The target is a DUF1540 domain-containing protein from Eubacteriales, and the sequence used here may be just one domain of it.

Target sequence: MTRLDCTVTSCLYNKERCCCKDNIEVTGDHARHSRDTCCISFRERTADGVRSSVDIPTKNTDVICQAVECTFNENCHCQAKHISVAGGAACDCRETECATFRCKCE

The binder is a 90-residue minibinder, starting from: NRRLKSYIPLLGAVIDLKDRVVSVNLFLVDDRYLVELYEWNDKTRKFKTLKEEYTKSYSEAKRIFKKIVSEVKEKYGAEGEIEEYEYNLN

Folding the sequences together gives this model.
């Protein structure tokens, strides 16, 4: 479990600095920089079909992460105690990023 | 409300307490810097902003950030350790 801060205010699941999902997925299997990552769980607020899933925020999130070059990645799970996801007014998950990403070039 | 702001994290400090999290953040918000102190309560699941300060000067924002971090360390340092972060999103 990771303490998640998220400032992607355009995301359907964002509430304040938190996410309303218990788990998220971050992509970027060849990422060398934070902007090469993104939260693929992102849904734009105007997206279809989501009604009540955003009622209860959580600070503890299970983060599945494809960014294997990140120092915090262990077996495609984030081991960082805290992470920040940024991308303010994103319209697409590609405009989001994990701001905590740190390349190890492993 | 209807106007979405861009929050770019630059500096952060987090202390994890038994049933809550206290966070200090320095964001670039549009054309100004924001230093924010917030509290998350695990039991109530509520986010509460305790302080926020805007300034156009990054050096002033850093001074405010460091001052608030010092206050948090003084208030909570016996209960947990502060972890500090520098985000490199350039």
């Amino acid at each position: 479990m990771t303490r998640l801060d998220c400032t992607v205010t355009s995301c359907l699941y964002n509430k304040e600095r938190c996410c309303c999902k218990d788990n998220i997925e971050v992509t970027g299997d060849h990422a060398r920089h934070s902007r090469d990552t993104c939260c693929i769980s992102f849904r734009e607020r105007t997206a279809d079909g989501v009604r009540s899933s955003v009622d209860i925020p959580t600070k503890n999130t299970d983060v599945i992460c494809q960014a294997v070059e990140c120092t915090f990645n262990e077996n495609c799970h984030c081991q960082a105690k805290h992470i920040s996801v940024a991308g303010g007014a994103a319209c697409d998950c590609r405009e989001t990023e994990c701001a905590t990403f740190r390349c190890k070039c492993e | 409300n209807r106007r979405l702001k861009s929050y770019i994290p630059l500096l952060g400090a987090v202390i994890d307490l038994k049933d809550r999290v206290v966070s200090v953040n320095l964001f670039l918000v549009d054309d100004r810097y924001l230093v924010e102190l917030y509290e998350w309560n695990d039991k109530t699941r509520k986010f509460k902003t305790l302080k926020e300060e805007y300034t156009k000067s990054y050096s002033e924002a850093k001074r405010i950030f460091k001052k608030i971090v010092s206050e948090v360390k003084e208030k909570y340092g016996a209960e947990g350790e502060i972890e500090e972060y520098e985000y490199n999103l350039n």

The site is mostly loops and strands. On the target, it includes the charged Arg3, Asp5, Glu16 and Arg17, the stretch from Ile56 to Lys59, and a patch around Lys81, His82, Ala86 and Ala99. The binder meets it with its own strands and loops. All structures and binding effects here are computed predictions, not measurements. Mutations are always in the binder, and each mutant is compared with the baseline, the best design up to that point.

Mutant p.Pro9Gln/p.Leu89Phe ranks far lower than the starting design. In the baseline, Pro9 in the first strand rests on target Ala86, and Leu89 in the C-terminal loop rests on target Ala99. The mutant has no reliable docked model. A polar or bulkier side chain may fit these small nonpolar partners poorly, but either mutation could be responsible.

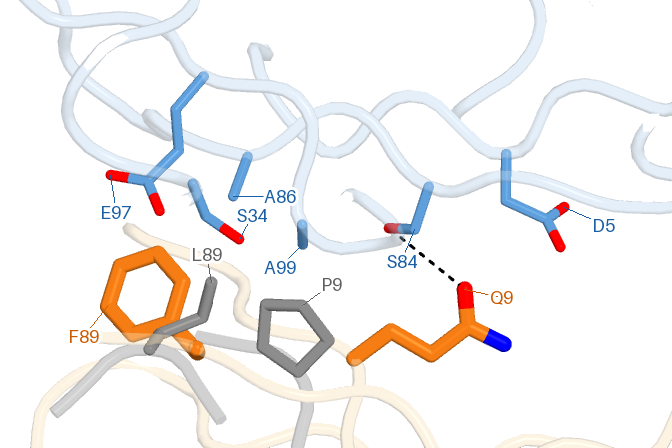
Close-up of p.Pro9Gln/p.Leu89Phe near target Ala86 and Ala99, with old side chains in gray, new ones in orange and target residues in blue. Only one of the repeated predictions is pictured each time, with dashes for its possible hydrogen bonds; the text counts only contacts that most of the models share.

With p.Lys5Thr/p.Asp16Glu/p.Tyr85Phe, computed binding goes down. Binder Lys5 and Tyr85 only graze the target, whereas Asp16 forms a salt bridge with target Arg3 and lies against Lys81. Glutamate keeps the charge but reaches farther, which might upset that pairing. The mutant's placement is too uncertain to check this.

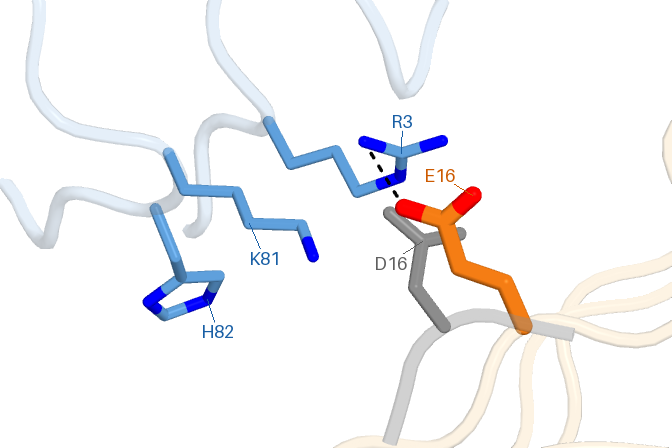
The p.Asp16Glu site beside target Arg3, Lys81 and His82.

Mutant p.Tyr85Asp/p.Leu89Val underperforms in silico. Val89 still packs against target Ala99, and binder Asn88 gains a backbone hydrogen bond to target Ser34. However, Asp85 loses the tyrosine's light touch on target His82, while binder Asp16 and Phe47 slip off target Lys81 and Arg17, respectively.

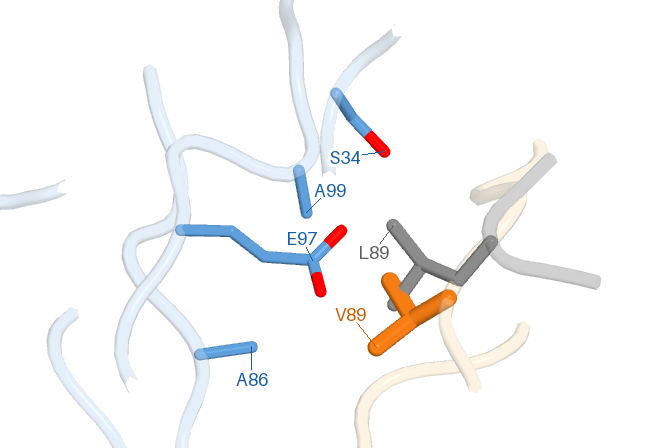
The p.Leu89Val site with target Ser34, Ala86, Glu97 and Ala99.

Mutant p.Tyr7Phe/p.Tyr38Arg/p.Arg45Val is predicted to weaken binding. Phe7 preserves the tyrosine's contacts with target Thr7 and Arg17. In the third strand, Arg38 gives up hydrogen bonds to target Asp5 and Lys59, bonds instead to the Glu16 backbone, and brings a positive charge close to Arg17. Val45 hardly reaches target Ile56, on which the arginine packed. Charge repulsion and lost packing are both plausible causes.

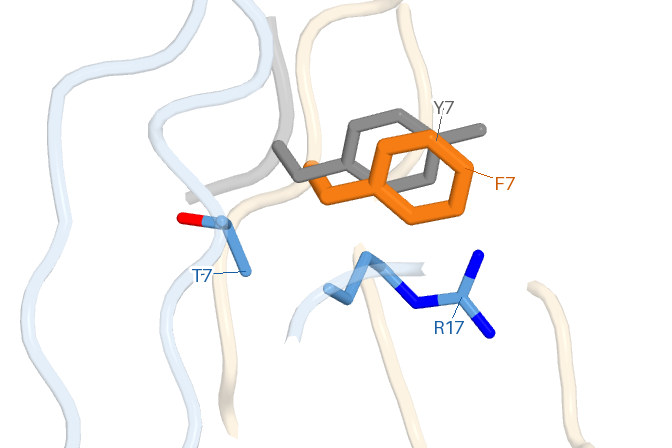
The p.Tyr7Phe site against target Thr7 and Arg17.

Mutant p.Lys5Glu/p.Tyr7Arg/p.Glu36Arg is much inferior by the score, and no dependable pose emerges. In the baseline, binder Tyr7 packs on target Arg17 and Glu36 forms a salt bridge with it. Making both arginine would surround a positive residue with like charges, a likelier problem than the change at the marginal Lys5.

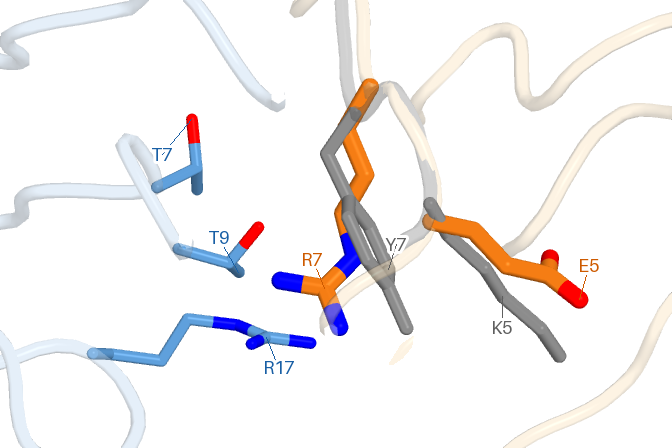
Mutations p.Tyr7Arg and p.Lys5Glu laid onto the baseline pose, by target Thr7, Thr9 and Arg17.

For p.Phe27Leu/p.Leu34Phe/p.Asp42Gln, computed binding drops sharply. In the baseline, Phe27 packs on target Thr7, Leu34 brushes target Arg17, and the loop residue Asp42 pairs with target Arg3. Neutral glutamine cannot keep that salt bridge, but the complex is not modelled well enough to separate the three effects.

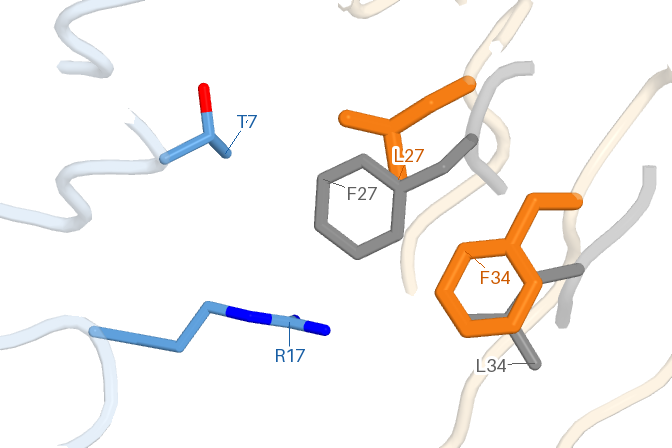
The p.Phe27Leu and p.Leu34Phe sites near target Thr7 and Arg17.

Mutant p.Asp42Asn/p.Phe47Ala ranks lower. Asn42 loses the salt bridge to target Arg3 and finds no lasting replacement. In the fourth strand, Ala47 makes a backbone hydrogen bond to target Glu16 but lacks the ring that covered Glu16 and Arg17. Binder Tyr38 also loses its bond to target Asp5. The new contacts around Glu16 apparently do not make up for these losses.

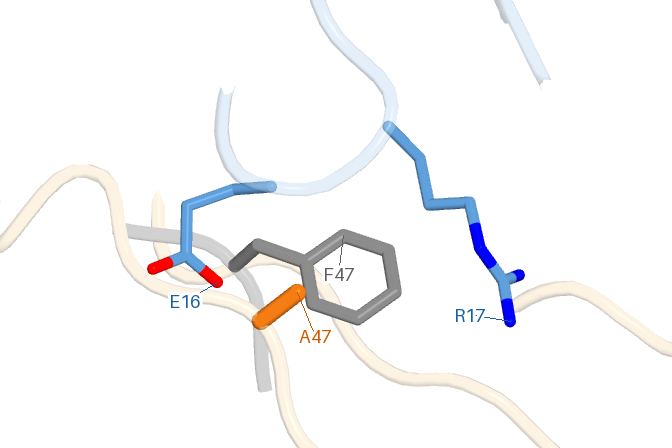
The p.Phe47Ala site facing target Glu16 and Arg17.

Mutant p.Val14Ala/p.Phe47Trp is inferior by the score. Ala14 no longer packs on target His82. Trp47 spreads over target Glu16, Cys18 and Lys59 but leaves Arg17, and binder Tyr38 loses its hydrogen bonds to target Asp5 and Lys59. The larger ring may crowd that tyrosine, though its effect cannot be separated from the loss of Val14.

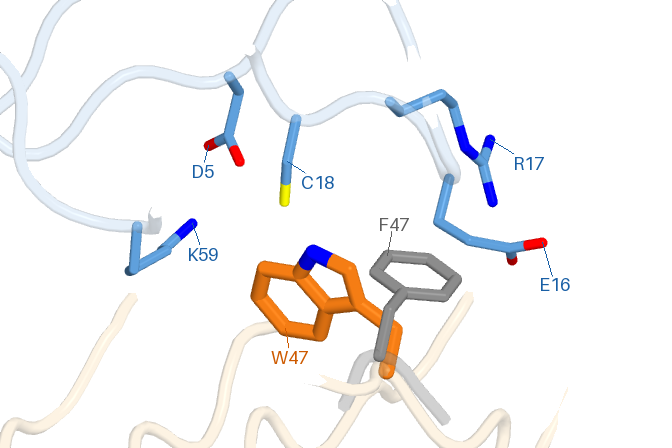
The p.Phe47Trp site among target Asp5, Glu16, Arg17, Cys18 and Lys59.

Mutant p.Lys5Thr/p.Trp40Ser/p.Phe47Glu underperforms badly in silico and cannot be placed with confidence. Binder Trp40 normally lies across target Cys18, Pro57, Thr58 and Lys59, a surface serine is too small to cover. Glu47 would also replace an aromatic ring with an acid beside target Glu16. Either seems more costly than losing the peripheral Lys5.

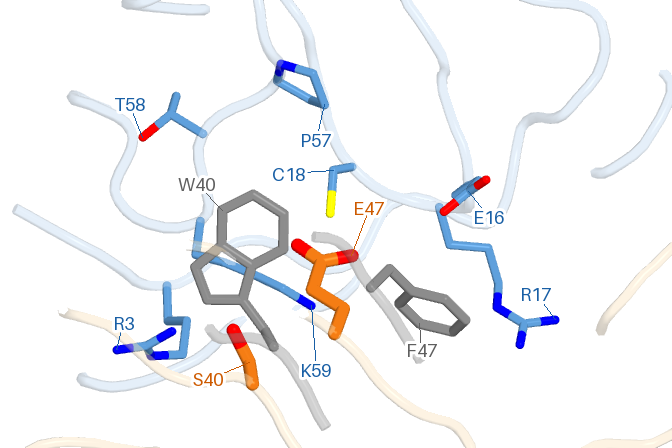
Mutations p.Trp40Ser and p.Phe47Glu with target Arg3, Glu16 to Cys18 and Pro57 to Lys59.

Mutant p.Phe27Leu/p.Leu89Val outperforms the baseline in silico and replaces it. Leu27 only skims target Thr7 and Arg17, and Val89 keeps the packing on target Ala99. The gains appear next door: binder Asn25 hydrogen-bonds to target Asp5, and Asn88 to the backbone of target Ala99 and Phe101, although Asp16 leaves target Lys81. The smaller side chains may let their neighbors settle closer. Both mutations appeared earlier in lower-ranked mutants, so the accompanying changes matter.

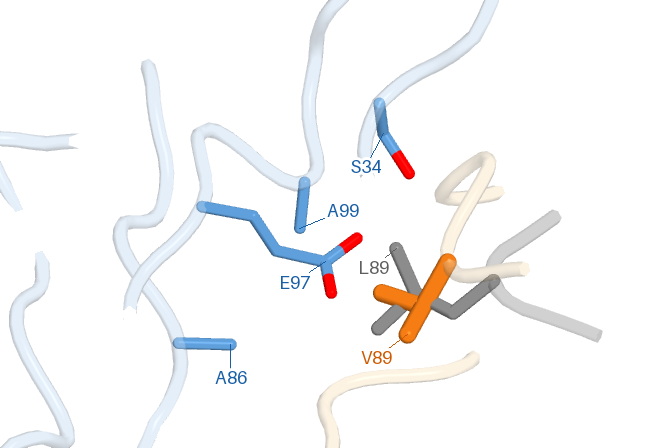
Close-up of p.Leu89Val near target Ser34, Ala86, Glu97 and Ala99.

Mutant p.Phe47Tyr/p.Tyr87Lys ranks far below this new baseline, with no trustworthy pose. The loop residue Tyr87 hydrogen-bonds to target His82 and packs on Ser84 and Ala99, a role that a flexible, charged lysine is unlikely to fill. The hydroxyl added to binder Phe47, next to target Glu16 and Arg17, may also contribute.

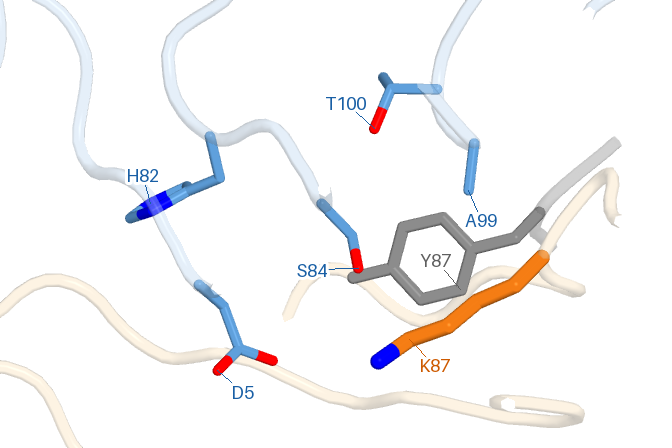
The p.Tyr87Lys site with target Asp5, His82, Ser84, Ala99 and Thr100.

Mutant p.Pro9Thr/p.Tyr87Phe is predicted to weaken binding greatly. Phe87 keeps the ring but not the hydroxyl for bonding to target His82, while Thr9 replaces the rigid proline that sits on target Ala86. The docking is unresolved, so neither can be singled out.

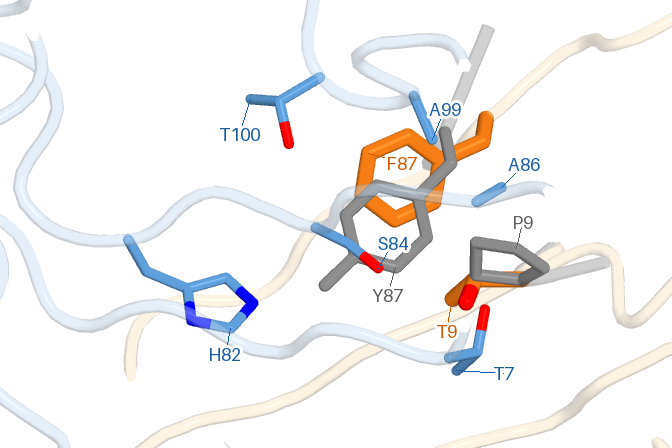
Mutations p.Tyr87Phe and p.Pro9Thr laid onto the baseline pose, near target His82, Ser84, Ala86 and Ala99.

With p.Val14His/p.Asn25Arg/p.Trp40Gln, computed binding falls steeply and no clear pose remains. The mutations disturb Val14's packing on target His82, Asn25's hydrogen bond to target Asp5, and Trp40's broad contact around target Pro57. Arginine might seem a good partner for Asp5, but any benefit is invisible in this combination.

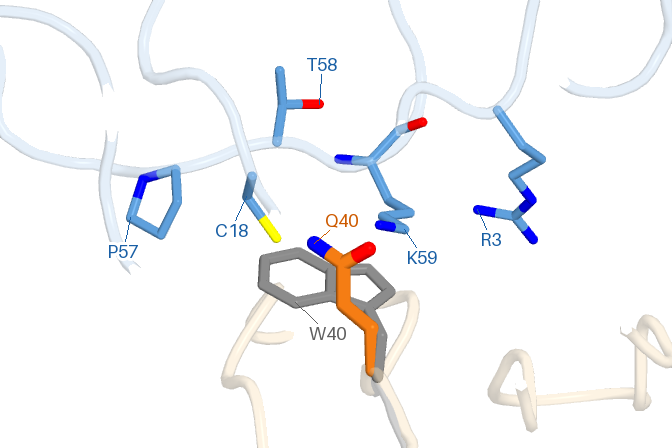
Mutation p.Trp40Gln laid onto the baseline pose, with target Arg3, Cys18, Pro57, Thr58 and Lys59.

Mutant p.Leu27Asn/p.Tyr38Trp/p.Arg45Ile is far inferior by the score, and its placement is uncertain. Tryptophan is bulkier than Tyr38 and lacks its hydroxyl for bonding to target Asp5 and Lys59. Isoleucine cannot reproduce Arg45's side-chain hydrogen bond to the target Pro57 backbone, and Asn27 makes a light nonpolar contact polar. Any of these could contribute.

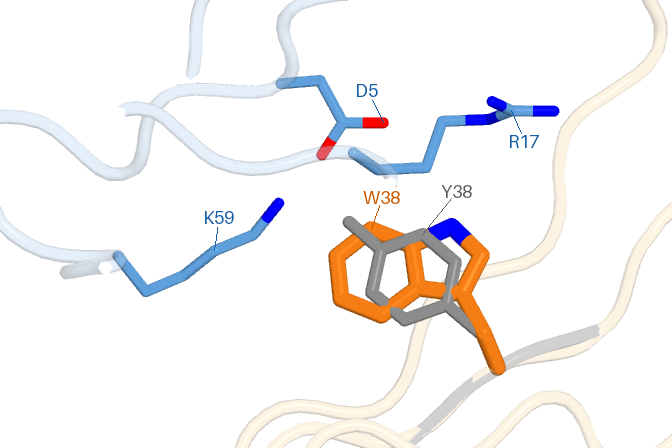
Mutation p.Tyr38Trp laid onto the baseline pose, beside target Asp5, Arg17 and Lys59.

Mutant p.Leu4Ile/p.Glu36Asp/p.Tyr85Ile is predicted to strengthen binding greatly and becomes the baseline. In the N-terminal loop, Ile4 trades packing on target Ser10 for a backbone-to-backbone hydrogen bond with target Ala89. Asp36 holds the salt bridge to target Arg17 with a shorter side chain. Ile85 withdraws from target His82, perhaps making room for binder Asp16, which now packs there and takes over the salt bridge to target Lys81 from binder Glu83. Binder Pro9 also reaches target Ala99, while Asn25 loses its bond to target Asp5. The credit belongs to the three mutations as a set.

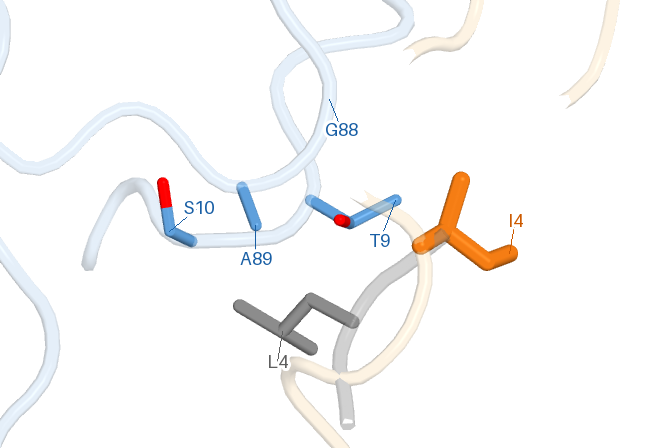
The p.Leu4Ile site near target Thr9, Ser10, Gly88 and Ala89.

Mutant p.Lys5Leu/p.Ser6Asn ranks lower. Neither loop position does more than graze the target, before or after. Yet binder Ile4 loses its backbone bond to target Ala89, and Tyr7 and Pro9 lose packing on target Thr9 and Ala99, respectively. These positions may matter by shaping the loop for their neighbors.

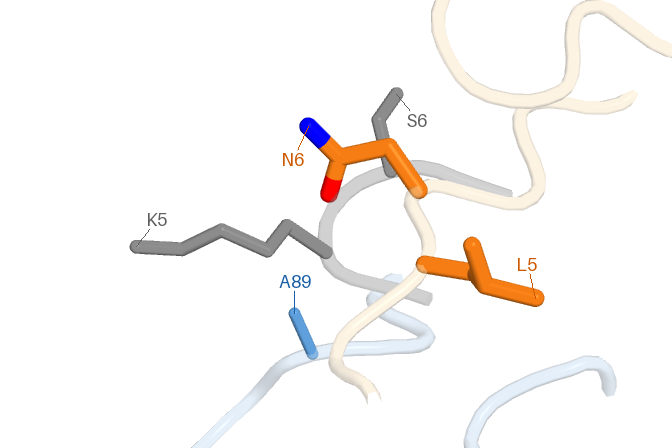
Mutations p.Lys5Leu and p.Ser6Asn beside target Ala89.

The best design overall carries p.Leu4Ile/p.Phe27Leu/p.Glu36Asp/p.Tyr85Ile/p.Leu89Val. It ranks far higher than the start, and its interface is predicted with confidence.

Final sequence: NRRIKSYIPLLGAVIDLKDRVVSVNLLLVDDRYLVDLYEWNDKTRKFKTLKEEYTKSYSEAKRIFKKIVSEVKEKYGAEGEIEEIEYNVN

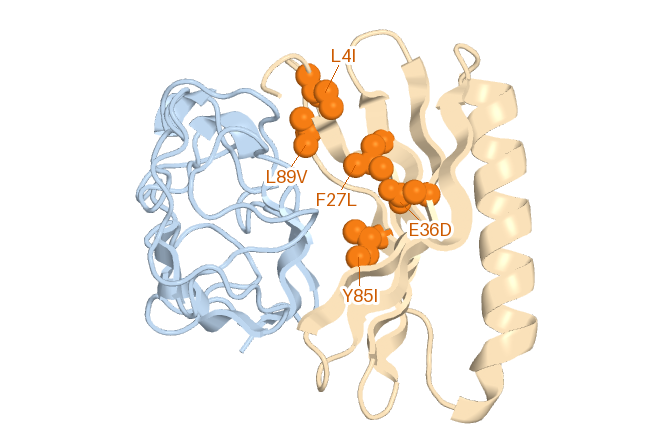
The final complex, with the target in pale blue, the binder in pale orange and side chains that differ from the start as orange spheres.

The predictions favor a binder that meets this target's positive charges with acids: Asp16 for target Arg3 and Lys81, Asp42 for Arg3, and Asp36 for Arg17. They also favor an aromatic group of Tyr38, Trp40 and Phe47 over target Glu16 to Cys18 and Pro57 to Lys59, with binder Arg45 alongside and Tyr7 on target Thr7. Binder Pro9, Val14 and Tyr87 supply packing across target His82, Ser84, Ala86 and Ala99. Modest aliphatic side chains suit binder positions 4, 27, 85 and 89, where they accompany new backbone hydrogen bonds from both terminal loops.

The changes to avoid, by these predictions, are adding positive charge near target Arg17, neutralizing binder Asp42, shrinking or enlarging the central aromatics, replacing Pro9 or Tyr87, and disturbing the loop beside Ile4. Every mutant combines mutations, so these preferences are inferred from combinations and are not established for single residues.